# Reading an antibody interface with MraZ, substitution by substitution

The target was MraZ, a transcriptional regulator from Slackia, and the binder was an antibody Fv with a heavy chain (HC) and a light chain (LC).

Target sequence: MTALFGEYRHKVDAKGRLTLPSPFRKALTEETQLVVVPSTKNEFLSVYTAEGFETWVDALFEKRGGFNPSDRMHVLARTKLNASAVSSSMDSVGRINLASKQRELAGLDKDVVLIGNTDHFEIWDAKRWDEFQSSIDLDALLFS

Starting design: VH: QVQLQESGPGLVKPSQTLSLTCSFSGFSLNSVLEFDGWIRQPSGKGLEWLAYILDEEFKFYNPSLKSRLTISKDTSKNQVSLKITSVTAADTAVYFCARSILGDFDYWGQGTLVTVSS VL: DIQMTQSTSSLSASVGDRVTITCRASQRISNRLAWYQQKPGKAVKLLIYYADKLESGVPSRFSGSGSGTDYTLTISSLQQEDFATYFCQQYYSLPYTFGQGTKLEIK

Here is the predicted structure of the unmutated complex.
Amino acid sequence: MTALFGEYRHKVDAKGRLTLPSPFRKALTEETQLVVVPSTKNEFLSVYTAEGFETWVDALFEKRGGFNPSDRMHVLARTKLNASAVSSSMDSVGRINLASKQRELAGLDKDVVLIGNTDHFEIWDAKRWDEFQSSIDLDALLFS
Amino acid sequence: QVQLQESGPGLVKPSQTLSLTCSFSGFSLNSVLEFDGWIRQPSGKGLEWLAYILDEEFKFYNPSLKSRLTISKDTSKNQVSLKITSVTAADTAVYFCARSILGDFDYWGQGTLVTVSS
Amino acid sequence: DIQMTQSTSSLSASVGDRVTITCRASQRISNRLAWYQQKPGKAVKLLIYYADKLESGVPSRFSGSGSGTDYTLTISSLQQEDFATYFCQQYYSLPYTFGQGTKLEIK
Repeated sequence: MTALFGEYRHKVDAKGRLTLPSPFRKALTEETQLVVVPSTKNEFLSVYTAEGFETWVDALFEKRGGFNPSDRMHVLARTKLNASAVSSSMDSVGRINLASKQRELAGLDKDVVLIGNTDHFEIWDAKRWDEFQSSIDLDALLFS
Repeated sequence: QVQLQESGPGLVKPSQTLSLTCSFSGFSLNSVLEFDGWIRQPSGKGLEWLAYILDEEFKFYNPSLKSRLTISKDTSKNQVSLKITSVTAADTAVYFCARSILGDFDYWGQGTLVTVSS
Repeated sequence: DIQMTQSTSSLSASVGDRVTITCRASQRISNRLAWYQQKPGKAVKLLIYYADKLESGVPSRFSGSGSGTDYTLTISSLQQEDFATYFCQQYYSLPYTFGQGTKLEIK
């Protein structure tokens, strides 16, 4: 999959449909299975390919030494993470659907911002994104 | 900035119920991978894990204390609470709340002392 | 339940010393081991996770090693701010358990 970049301001319609920006549409096909998952802190929705989602889940556990099937905490966390994910696909006019429960969890209203993040993209409530951006000191994060 | 703050009664009489609250700032309590927990330390002794909570459906208790413990989470108040029933002098300790990512604890409160005394 | 043993409860050392603190698990824990620093009146600090991984923001003089049942925290050149109590913890399976602690004191 082509790397995804940029910030794009779009709207979610009353049925939860979201038109993807042209660069994101070009990186996908109607056959591409997408997985929509709330961020771990419910601040945004992430959209992965099915393969990208599997890789991302594995990577979360790898930070702490990999998935441990003998630890009920690991088993539960993985189950809840997969249960929070919703399958989607892009339609012929370049839209994806966002489940109403996920939009509610992530606090999404009509106005959203899509952020390319290399191997996936994120969907933020536009007001929350603007507040987040204004609170970030990127130089402090990168070069402190 | 992430902060955890314990609040407790300071002094509790034997046989009463000890109630503790942990208030979080800078975090959402709805994370799938972050469990909130309570850990205590009696004077001059080691740390003892008491309970974890992911949400109201998924709670874990230390088996040695399970019958006396109740953990709860209120996401609207950004708070996690612990109750310990039928306390004795053995429950005198510093009580910490902490946040775990898959087992280790990366954020801790400063602790609150609870003394069980007549 | 997995018992964690820190056989040394107290250790005296001077600034600049190399210090080692040991921790033993009652069974193999597949490197699911963390080390913590505790100072009076301050929040407990995570130093090491997964036996040998340094937590972000922790000085590089701290390191962890070991496998199976035997684990070690090393401070390569002790600083004044390192006098504290140190705990190990297993997170291989519930209930997660801690060692009794090793207090590091000024000689």

The site on MraZ comprised a loop at T40–N42 and helical stretches at L60–R64 and R72–L81, joined by the G65–D71 loop. Residues are numbered sequentially along each chain, and those without an HC or LC label belong to the target. All structures and binding effects were computed, not measured, and may be mistaken.

## LC S93→T

This CDR-L3 substitution left predicted binding essentially unchanged. Serine had only grazed S70, whereas threonine hydrogen-bonded to its backbone. The extra bond brought no evident benefit, so the starting design stayed.

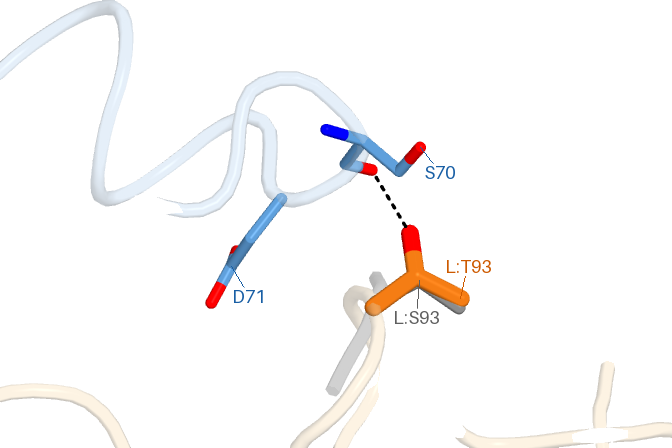
LC S93→T beside S70 and D71, with the old side chain gray, the new one orange and target residues blue. The close-ups each come from a single predicted structure, whose polar contacts are dashed; only those that persist from model to model count as bonds in the text.

## HC F35→W + LC R32→W

The pair gave a predicted gain and became the best design so far. In CDR-L1, arginine had hydrogen-bonded to the G65 and G66 backbones and touched N68. Tryptophan gave up those bonds but lay against G65, G66, N68 and H74. Glycines leave the backbone exposed, which plausibly suits a broad, flat ring. In CDR-H1, HC W35 kept the M73 contact but lacked the one with L76 in this model. The candidate did not separate the two effects.

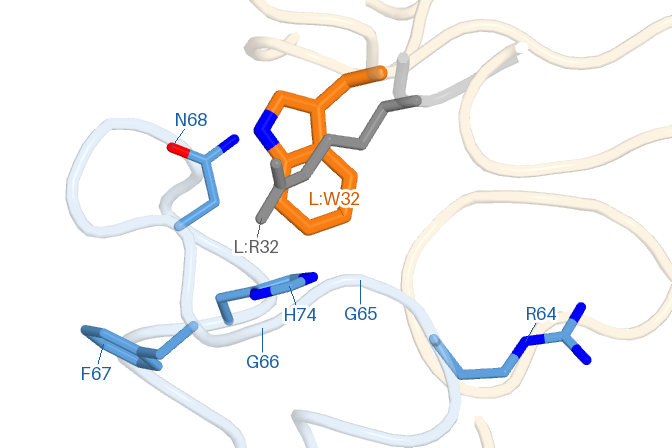
LC R32→W beside target residues R64–N68 and H74.

## LC Y96→L

A large predicted loss followed, and leucine was dropped. The CDR-L3 tyrosine had rested against D71 and hydrogen-bonded to it. Leucine has neither a ring nor a polar group, a possible cause, but the complex could not be modelled reliably enough to describe new contacts.

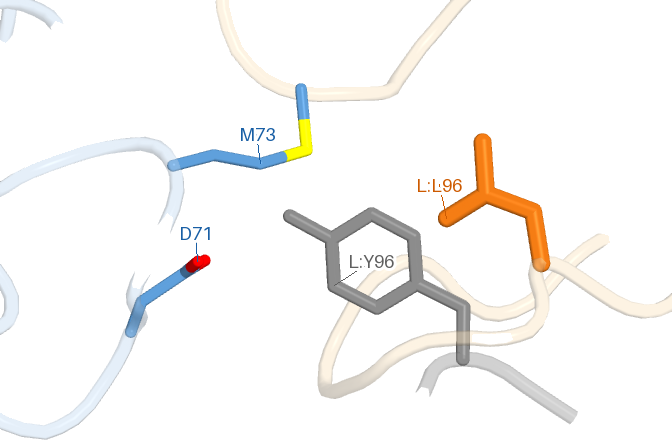
LC Y96→L near target D71 and M73.

## HC S31→D + HC V32→I + HC S100→I

This candidate was predicted to bind better, and all three substitutions were carried forward. In CDR-H1, HC S31 had bonded to the T40 backbone; aspartate also bonded to T40 and nestled against it and K41, whose positive charge may favor an acid. HC I32 preserved valine's backbone bond to T40, while its packing shifted from K80 and L81 to T40. In CDR-H3, HC I100 reached the nonpolar M73, where serine had lacked a stable partner. Any of these could have contributed.

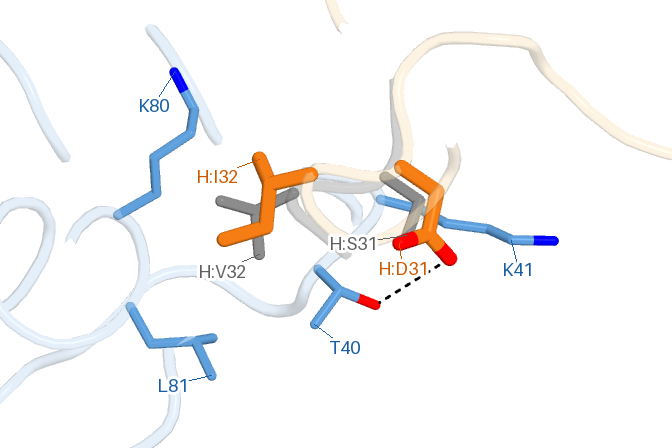
HC V32→I and HC S31→D with target T40, K41, K80 and L81.

## HC I32→D + HC F58→Y + LC W32→K

Predicted binding was sharply reduced, and none was kept. HC D32 lost the backbone bond to T40 and set a charge against the hydrophobic L81, probably an unfavorable pairing. LC K32 replaced tryptophan's broad coverage with a bond to the G65 backbone. In CDR-H2, HC Y58 touched L76 just as phenylalanine had.

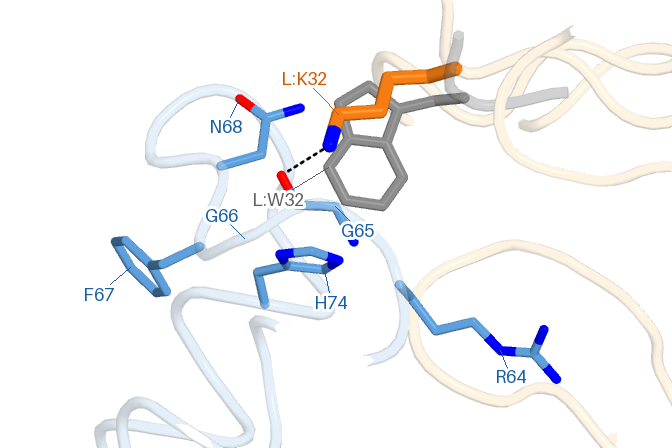
LC W32→K alongside target R64–N68 and H74.

## HC D36→V

The substitution made no appreciable difference to predicted binding and was not adopted. Neither residue at this CDR-H1 position held a steady target contact. Its neighbors rearranged, gaining salt bridges to K41 while losing bonds to the T40 and K41 backbones, perhaps an even trade.

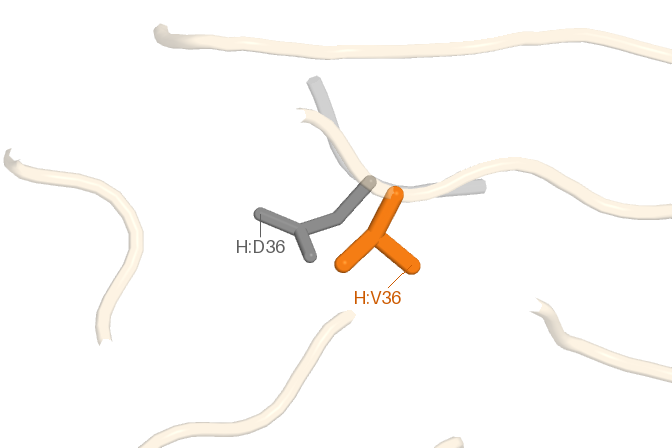
HC D36→V, with no target residue close enough to be drawn.

## LC W32→I

With isoleucine, the antibody was predicted to bind far worse, so tryptophan stayed. Contact across G65, G66, N68 and H74 shrank to a glancing touch on N68, and CDR-H1 also lost bonds to T40 and K41. This single substitution isolated the importance of LC W32 and suggested that hydrophobicity alone could not replace its wide ring.

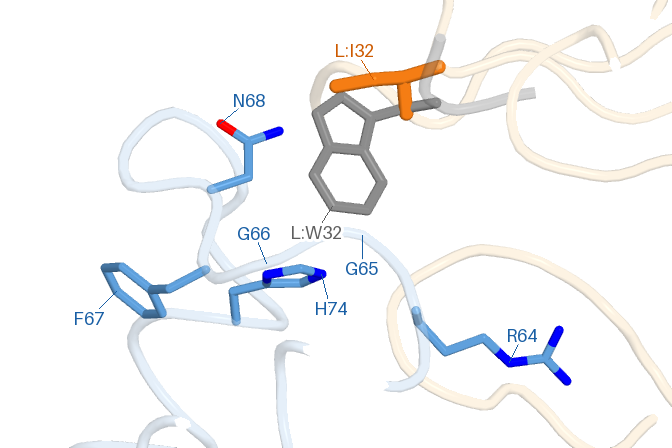
LC W32→I facing target R64–N68 and H74.

## LC Y91→K + LC Y96→H

Predicted binding held level, and both CDR-L3 tyrosines were retained. LC Y91 had only brushed N68 and D71, while the lysine bonded to N68 through its backbone. Histidine preserved the D71 hydrogen bond and M73 contact of LC Y96. A ring able to donate a hydrogen bond may therefore serve here, although the lysine could have masked a cost.

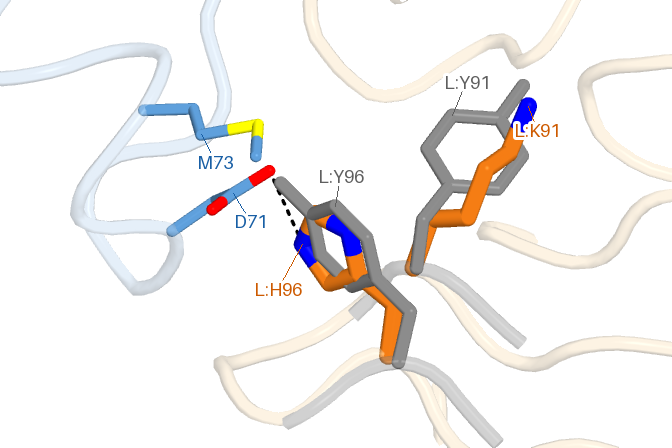
LC Y96→H and LC Y91→K with target D71 and M73.

## LC Y50→L + LC Y91→R + LC Y92→T

These produced neither a predicted gain nor a loss and were set aside. In CDR-L2, leucine kept tyrosine's G65 contact and added R64. Arginine turned a marginal position into one bonded to R64, N68 and H74. Threonine kept the backbone bond to N68 but let go of S70, and elsewhere HC D31 lost its T40 bond. The new interactions may merely have offset those surrendered.

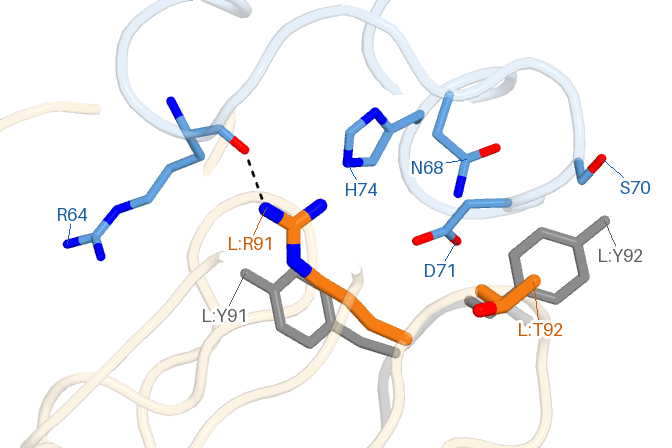
LC Y92→T and LC Y91→R among target R64, N68, S70, D71 and H74.

## HC D31→S + HC W35→F + LC W32→Y

This combination was expected to reduce affinity and went no further. Both HC substitutions restored starting residues: serine lost the T40 hydrogen bond and K41 contact, and phenylalanine held M73 but not L76, which HC W35 now reached. LC Y32 bonded to the G66 backbone and touched N68, covering less than tryptophan. Thinner contact at any of these positions could explain the result.

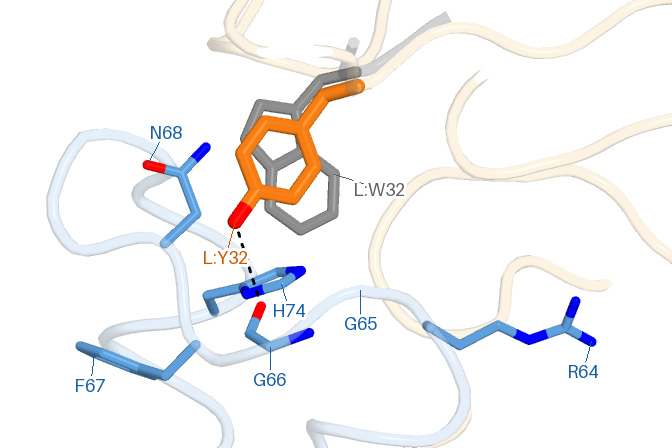
LC W32→Y next to target R64–N68 and H74.

## LC W32→F + LC Y96→F

The result was a predicted loss, leaving the best design so far in place. LC F32 touched only N68, abandoning G65, G66 and H74. LC F96 still lay against D71 and M73 but had no hydroxyl to bond with D71. Keeping both positions aromatic was apparently insufficient.

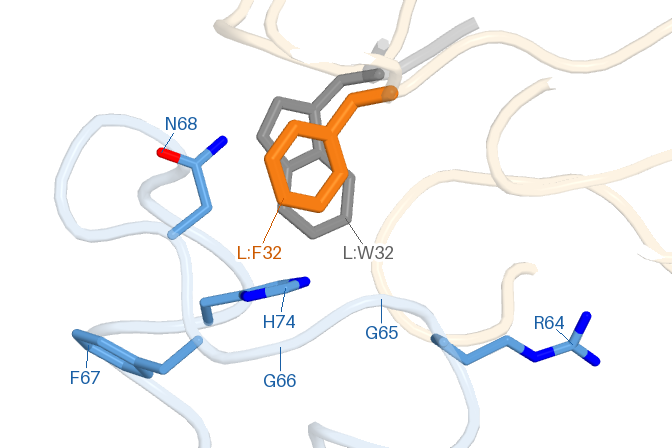
LC W32→F with target R64–N68 and H74.

## HC N30→Y + HC D31→E

Predicted binding was reduced, and this CDR-H1 pair was discarded. Asparagine had touched K41 and bonded to its backbone, whereas tyrosine lay against K63 instead. Glutamate kept the charge and touched T40 but lost aspartate's T40 bond and K41 contact. The backbone bond from HC I32 to T40 also disappeared, suggesting that shorter polar side chains fitted this loop more closely.

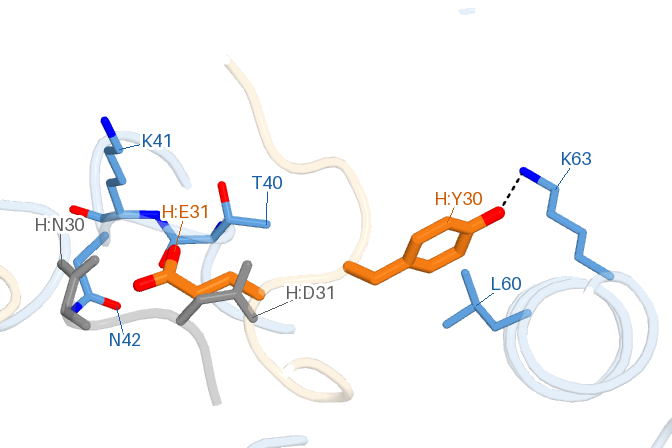
HC D31→E and HC N30→Y with target T40, K41, N42, L60 and K63.

## HC D104→V

Valine was expected to enhance affinity, and this candidate became the best design so far. The CDR-H3 aspartate had formed a salt bridge with R64, while valine leaned against that arginine. HC D106 took up a salt bridge to R64, HC L102 also gained contact with it, and LC W32 reached F67. Arginine has a nonpolar stem beneath its charged tip, so the new arrangement probably satisfied both parts.

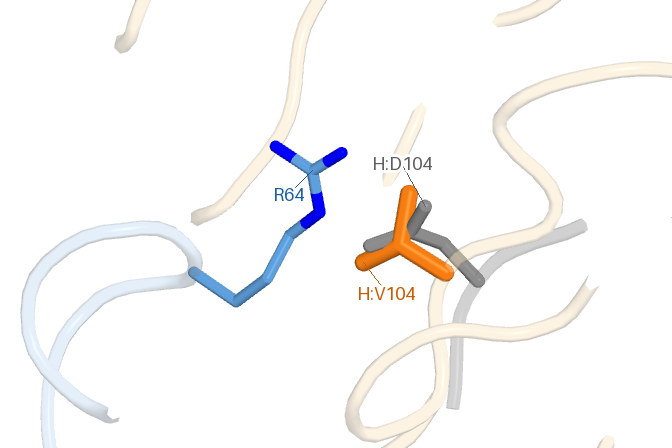
HC D104→V beside target R64.

## HC W35→V + HC L102→T + LC Y49→Q

This candidate was predicted to bind much worse and was rejected. HC V35 held M73 but lost L76. HC T102 retained leucine's F61 and H74 contacts but hydrogen-bonded to R64 instead of packing against it. In the framework, LC Q49 also bonded to R64, giving up tyrosine's hold on K63. The new polar bonds seemingly could not repay the lost nonpolar surface, though no single substitution could be blamed.

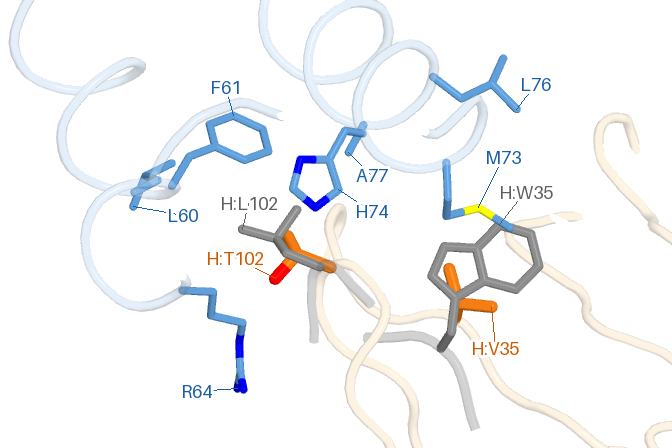
HC L102→T and HC W35→V among target residues including F61, R64, M73, H74 and L76.

## HC E56→D

Shortening this CDR-H2 acid was neutral for predicted binding, and glutamate remained. Neither side chain engaged MraZ consistently, so there was probably little to gain or lose.

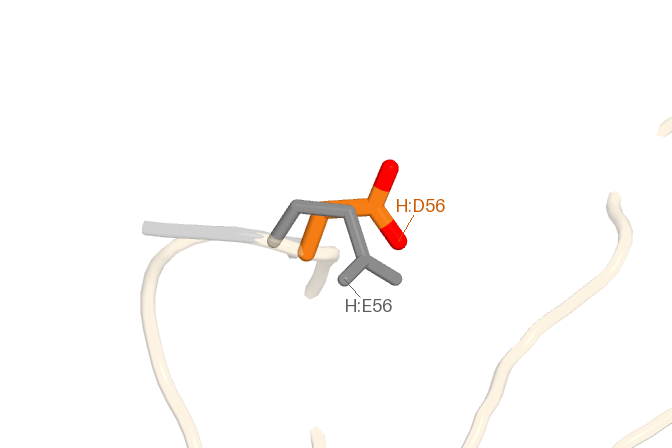
HC E56→D, with no target residue near enough to show.

## HC I32→L

Predicted binding was about the same, so isoleucine stayed. Both isomers touched T40 and L81 and made the backbone bond to T40, suggesting some tolerance of shape here in CDR-H1. The salt bridge from HC D55 to K80 vanished without an evident penalty.

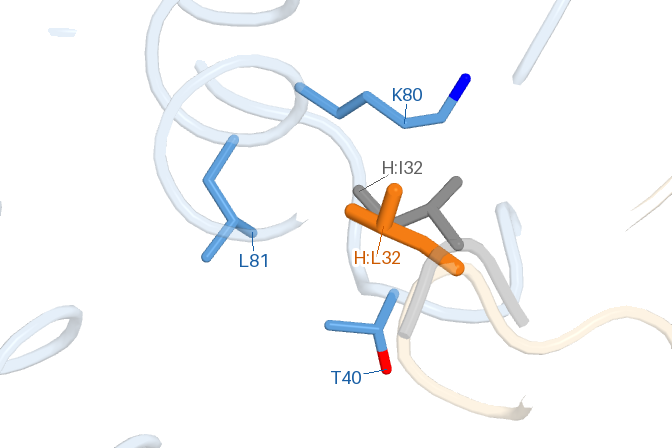
HC I32→L near target T40, K80 and L81.

## HC F27→L

No clear change in affinity was predicted, and leucine was not carried forward. The CDR-H1 phenylalanine had only skimmed K41, and leucine made no lasting contact, consistent with a peripheral position.

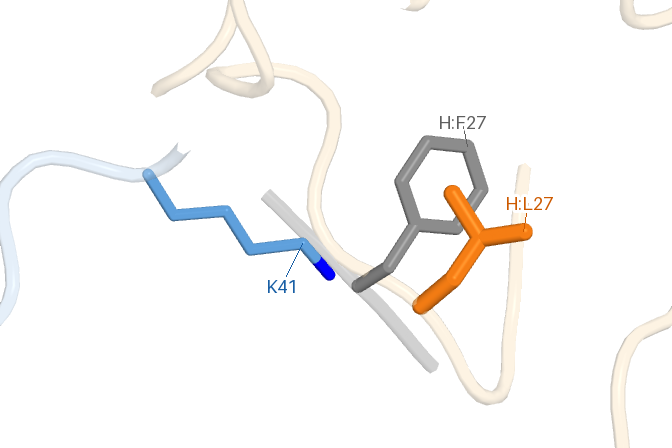
HC F27→L near target K41.

## HC S31→D + HC V32→I + HC F35→W + HC S100→I + HC D104→V + LC R32→W

The best design overall carried these substitutions. It was predicted to bind far better than the start, with a confidently modelled interface.

Final design: VH: QVQLQESGPGLVKPSQTLSLTCSFSGFSLNDILEWDGWIRQPSGKGLEWLAYILDEEFKFYNPSLKSRLTISKDTSKNQVSLKITSVTAADTAVYFCARIILGVFDYWGQGTLVTVSS VL: DIQMTQSTSSLSASVGDRVTITCRASQRISNWLAWYQQKPGKAVKLLIYYADKLESGVPSRFSGSGSGTDYTLTISSLQQEDFATYFCQQYYSLPYTFGQGTKLEIK

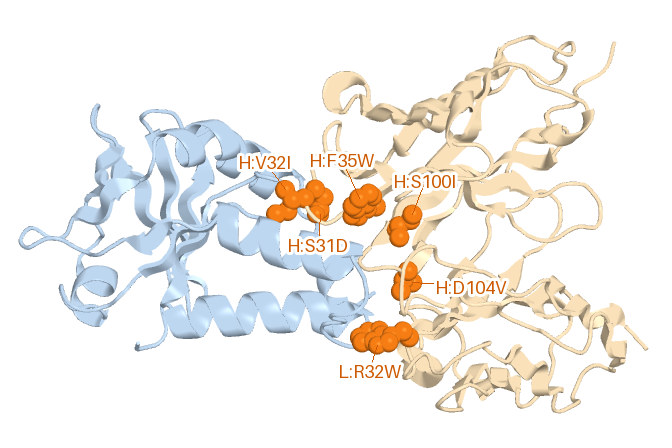
The final complex, with MraZ pale blue, the antibody pale orange and side chains that differ from the start as orange spheres.

## What MraZ wants from a binder

The predictions favored tryptophan at LC 32, spread over G65–N68 and H74, and a hydrogen-bonding ring at LC 96 for D71. Around R64, they preferred nonpolar HC V104, with HC D106 and LC E55 supplying the opposite charge. Single substitutions supported the importance of LC 32, LC 96 and HC 104.

Evidence from combined substitutions was less specific. It pointed to short polar residues at HC 30 and 31 for T40 and K41, an aliphatic residue at HC 32, and substantial nonpolar or aromatic side chains at HC 35, HC 100, HC 102 and LC 49 against the helices.

The predictions argued against shrinking LC W32 or placing leucine at LC 96 and, less directly, against putting an acid beside L81 or trading large packing residues for smaller ones. Extra hydrogen bonds alone did not reliably improve predicted binding.